# Nanobody recognition of the uS4 RNA-binding domain

The target is the S4 RNA-binding domain of small ribosomal subunit protein uS4 from Cutibacterium acnes.

Target sequence: SRLDNVVYRAGLAATRRQARQMVSHGHFLVNGKKVNIPSYRVSTHDIIDVREKSKDLPPIVIARETF

Starting nanobody, numbered sequentially rather than by an antibody scheme: QVQLVETGGGLVQPGGSLRLSCTASGFTFSDYGMNWVRQAPGKGLEWLSGISGSSGRTYYADSVKGRFTISRDNAKNTLYLQMNSLQPDDTAVYFCAKDLGGDDSGGGGIVILDYWGQGTQVTVSS

All structures and binding changes described here are computed predictions, not measurements.

## CDR3 and the target strand

Trial 1 makes L100H + G102S + D103G in the binder's CDR3 loop. L100 rests against target L12 and R64, while G102 and D103 have no lasting contact. Relative to the starting design, the mutations make the predicted interaction neither stronger nor weaker, so the start remains the incumbent, the best design so far.

H100 keeps target L12, touches A10 and hydrogen bonds to its backbone. Elsewhere, framework Q39 reaches target I62 and A63, and binder D114 loses its hydrogen bond to target K55. Gains and losses may simply cancel.

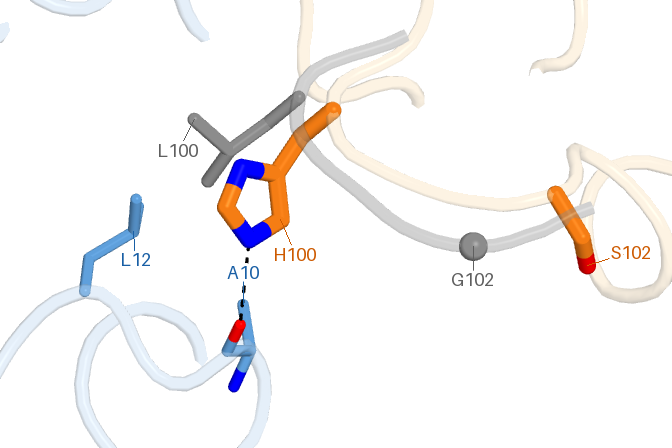
L100H and G102S near target A10 and L12, with the old binder laid onto the new pose, old side chains in gray, new ones in orange and target residues in blue. These views use one predicted model apiece and draw its polar contacts as dashes; a bond that most other predictions lack is treated as absent in the text.

Trial 2 makes G108L + V111F + L113W, farther along CDR3. G108 grazes target T44 and H45. V111 and L113 lie against target H45 and I47, respectively, and both form backbone hydrogen bonds with the strand residue I48, V111 also with D46. For binding to the target, the combination is predicted to be detrimental.

The variant cannot be placed reliably on the target. Three bulkier side chains may crowd a segment that needs close backbone pairing, but no single mutation can be blamed.

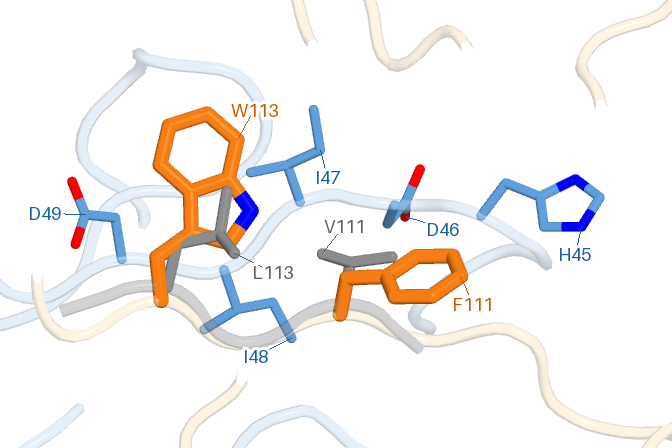
V111F and L113W beside target H45, D46, I47, I48 and D49.

Trial 3 makes D99N + G102Y + V111I. In CDR3, D99 and G102 have no steady partner, while V111 leans on target H45 and pairs with the backbone of D46 and I48. The mutations leave the binder's modelled hold tighter, and all three pass into the new incumbent.

I111 retains the H45 contact and the pairing with I48, though not with D46. Y102 brushes target F67, and N99 stays out of contact. Added nonpolar surface at 111 or 102 could help, but this trial cannot divide the credit.

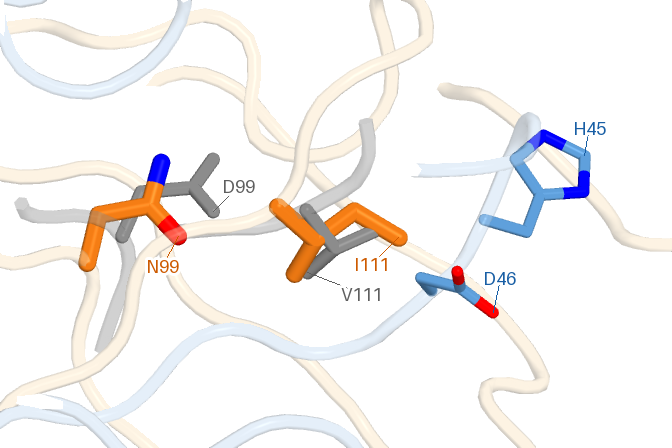
V111I and D99N, shown with target H45 and D46.

## Around target F67 and H45

Trial 4 makes Y102E, replacing the CDR3 ring that lightly touches target F67. In the prediction, the variant looks like a worse binder than the incumbent.

E102 still skims F67, and framework L45 gains contact with target G32. A carboxylate is probably a poorer neighbor for phenylalanine than an aromatic ring is, even when the contact is slight.

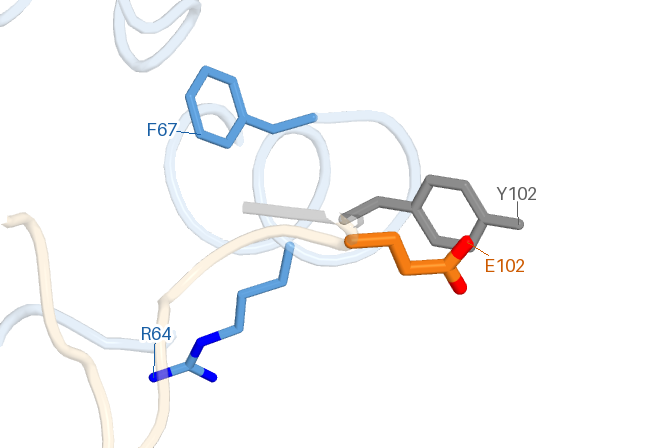
Y102E with target R64 and F67.

Trial 5 makes I111S, at the CDR3 residue that meets target H45 and pairs with I48. Relative to the incumbent, it makes the computed interaction weaker.

Serine keeps the backbone pairing but loses H45. A new backbone hydrogen bond between binder L113 and target V50 does not compensate. The likely lesson is that strand pairing here needs support from a nonpolar side chain large enough to cover the histidine ring.

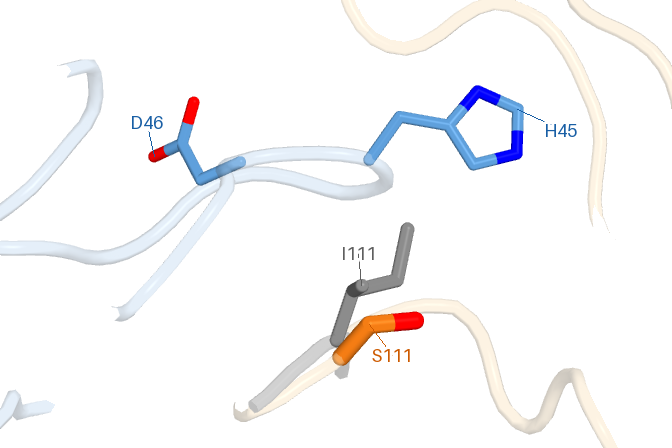
I111S beside target H45 and D46.

Trial 6 makes G107H, at a CDR3 glycine in glancing contact with target H45. For predicted binding the mutation is neutral, and the incumbent keeps glycine.

H107 settles against target A10 and F67. Binder Y102 now meets target R64 and E65, and binder S105 meets F67. The extra contacts may be offset by the cost of rearranging a glycine-rich loop.

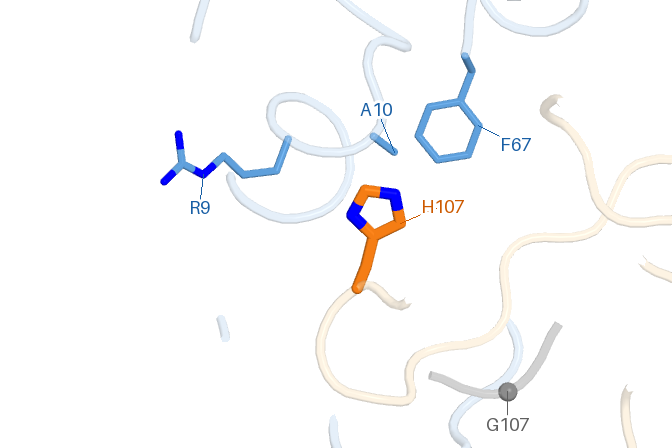
G107H with target R9, A10 and F67, the old binder overlaid on the new pose.

Trial 7 makes I111V, restoring the starting residue where isoleucine touches target H45 and pairs with I48. This leaves the predicted hold looser than the incumbent's.

No dependable pose emerges, so contacts cannot be compared. The reversal does isolate one mutation from trial 3 and shows that I111 contributes in this background. Since valine and serine both fall short, isoleucine's greater nonpolar reach toward H45 is a plausible reason.

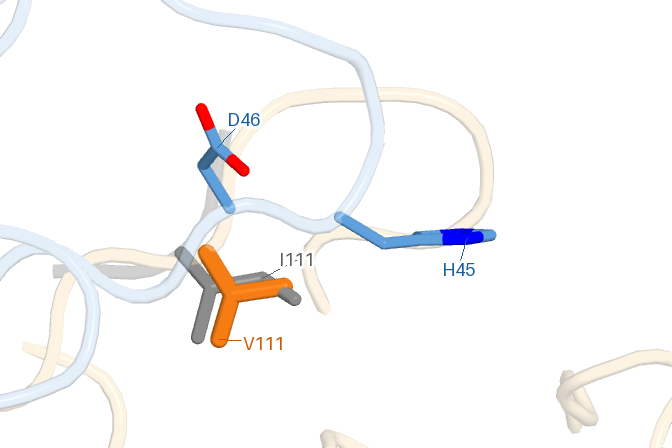
I111V beside target H45 and D46.

## The surface around target L12 and R64

Trial 8 makes L100H on its own, at the CDR3 leucine that sits against target L12. As modelled, the variant looks like a worse binder than the incumbent.

H100 touches target L12 and K53, but the binder shifts. Its framework finds new contacts, while its D114 loses a hydrogen bond to target K55 and a salt bridge to R64, and its W116 no longer rests against target D49. A polar ring probably suits L12 less well than leucine does. The neutral result of trial 1 came with other mutations and a different background, which may have masked this cost.

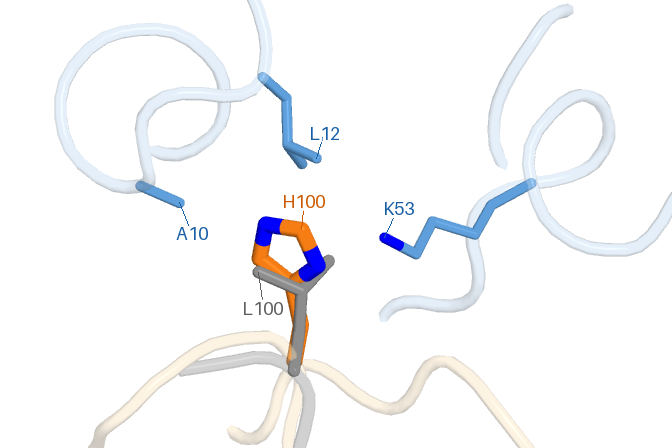
L100H with target A10, L12 and K53, the old binder overlaid on the new pose.

Trial 9 makes G101V at the next CDR3 position, where glycine only grazes target F67. Relative to the incumbent, it makes the predicted interaction stronger, and V101 is carried forward.

Valine lightly touches target A10, L12 and A63, all nonpolar. Such faint contacts may be only part of the explanation: a branched side chain also restricts the backbone, and could steady the loop in its bound shape.

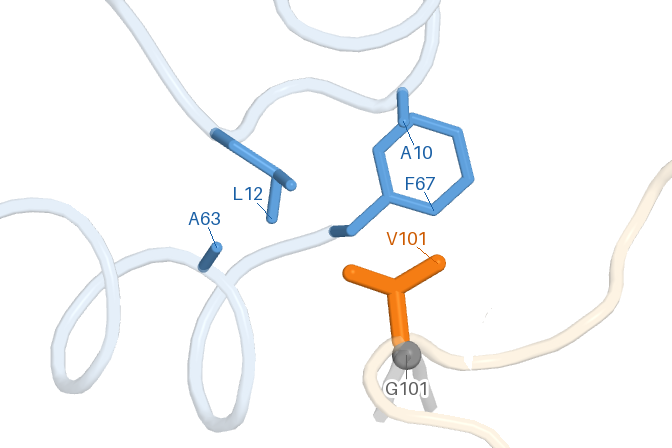
G101V with target A10, L12, A63 and F67.

Trial 10 makes K98Q + Y102W + D114K in CDR3. K98 lies near the like charge of target R64, and Y102 now rests on target F67. D114 forms a salt bridge with R64 and a backbone hydrogen bond to target K55. For binding, the combination is predicted to be severely detrimental.

The variant has no well-defined placement. Turning R64's acidic partner into a lysine could outweigh any relief from removing K98, although the larger ring at 102 may also matter and none of the three is tested alone.

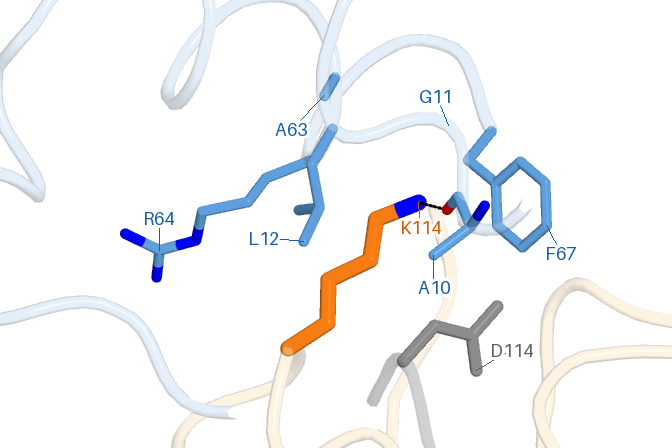
D114K with target A10, G11, L12, A63, R64 and F67, the old binder overlaid on the new pose.

## CDR1 and the rim of the interface

Trial 11 makes D31N in CDR1, where the aspartate has no persistent contact with the target. The mutation leaves the computed hold tighter and joins the incumbent.

N31 has no steady partner either. Binder L100 gains target A63, while binder Y115 no longer lies against target R64. These small changes do not clearly explain the result, and any effect of removing the charge is presumably indirect.

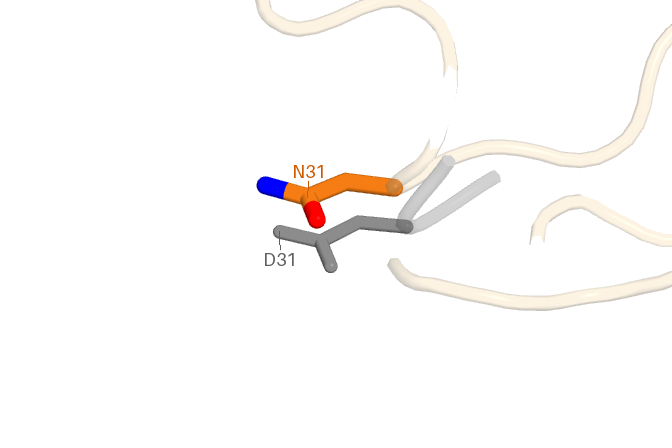
D31N, with no target residue near enough to be drawn.

Trial 12 makes Y102D, at the CDR3 tyrosine lying against target F67. The variant is predicted to be a worse binder than the incumbent.

D102 still meets F67, now joined by binder D103. However, binder Y32 loses its hydrogen bond to the backbone of target R64, binder I110 leaves target V6, and binder L100 trades target A63 for V50 and I60. Together with Y102E, this suggests that an acid is a poor substitute for the ring beside F67.

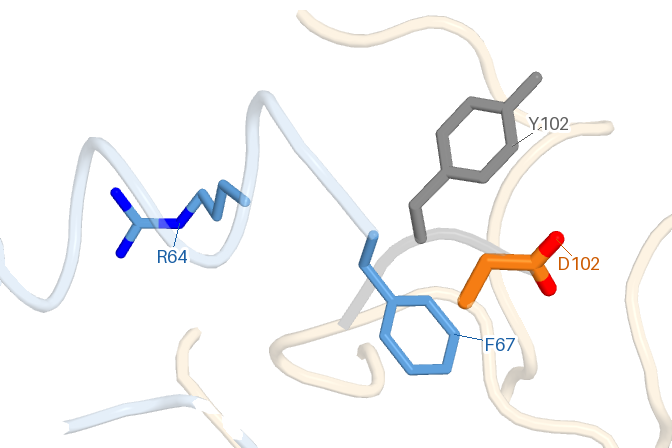
Y102D with target R64 and F67.

## Aliphatic side chains of CDR3

Trial 13 makes L100Q, where leucine nestles against target L12, A63 and R64. Relative to the incumbent, it makes the modelled interaction far weaker.

No trustworthy pose is found. Glutamine probably puts an amide that favors water against largely nonpolar surface, a reading consistent with the setback from histidine alone in trial 8.

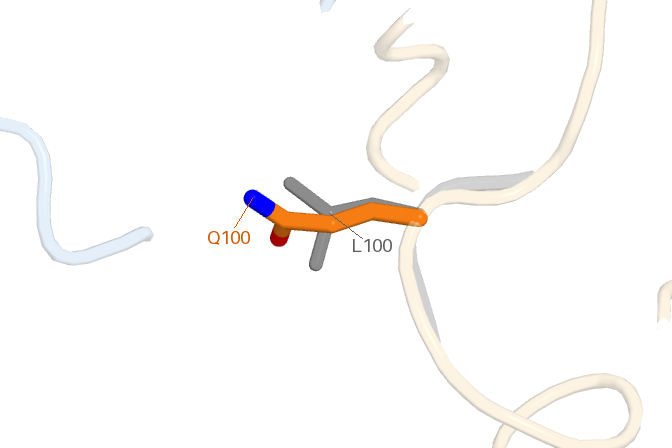
L100Q, with the old binder overlaid on the new pose.

Trial 14 makes V101G, removing the side chain that brushes target A10, L12 and A63. For predicted binding, the reversal is strongly detrimental.

Glycine keeps only a faint touch on A63. Binder D114 and Y115 add contacts with target R64, and Y115 leaves target K55. So large a loss from a lightly engaged side chain supports the idea that valine helps shape the loop.

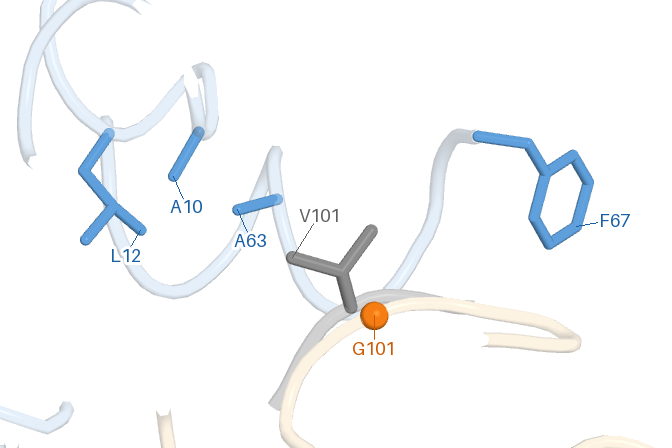
V101G with target A10, L12, A63 and F67.

Trial 15 makes I112V, shortening a side chain that lies against target I48. It leaves the expected hold looser than the incumbent's.

V112 still meets I48, but binder I110 loses target V6, and binder L100 exchanges target A63 for V50. The extra carbon of isoleucine may fill space that keeps these neighboring contacts seated.

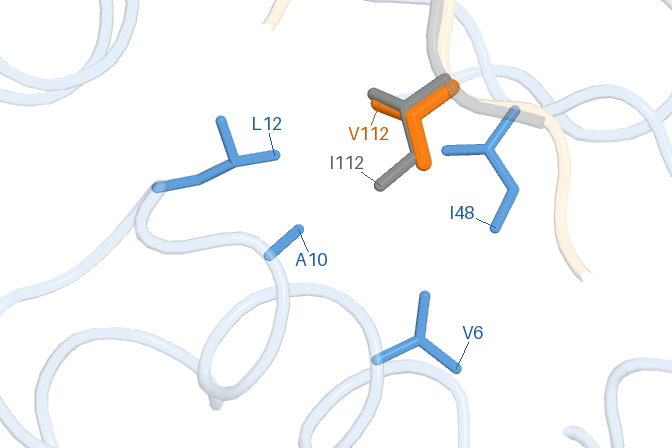
I112V with target V6, A10, L12 and I48.

## The interface as a whole

The best design overall is the incumbent from trial 11, carrying D31N + D99N + G101V + G102Y + V111I. It is predicted to bind far better than the start, with moderate confidence in the modelled interface.

Final sequence: QVQLVETGGGLVQPGGSLRLSCTASGFTFSNYGMNWVRQAPGKGLEWLSGISGSSGRTYYADSVKGRFTISRDNAKNTLYLQMNSLQPDDTAVYFCAKNLVYDDSGGGGIIILDYWGQGTQVTVSS

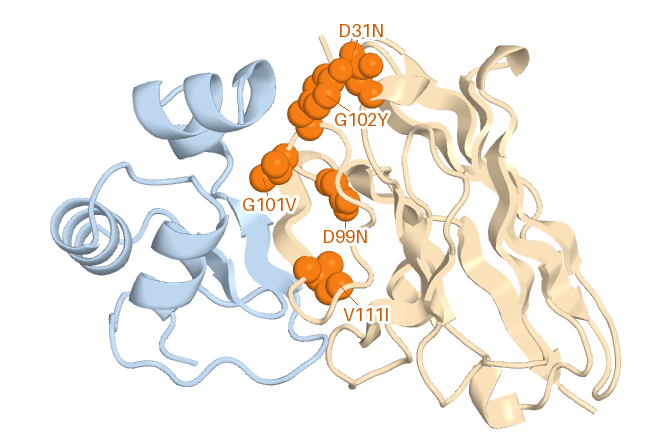
The whole final complex, with the target pale blue, the binder pale orange and side chains that differ from the start as orange spheres.

The predictions favor a CDR3 that pairs with the target's backbone, binder G109 with target H45 and binder I111 and L113 with target I48. Aliphatic side chains support that pairing, with isoleucine preferred over valine at both 111 and 112. Framework V37, W47 and W116 surround target I47, though none was varied.

Elsewhere in the binder, they favor leucine at 100 against target L12, A63 and R64, valine at 101, and tyrosine at 102 beside target F67. Binder D114 appears worth keeping as the acidic partner of R64. Asparagine is preferred to aspartate at 31 for unclear reasons, while the contribution of N99 is unresolved.

The predictions disfavor polar replacements at 100, glycine at 101, acids at 102 and smaller side chains at 111 or 112. Added bulk along the paired segment and charge reversal at 114 also look risky, although both were tested only in combinations.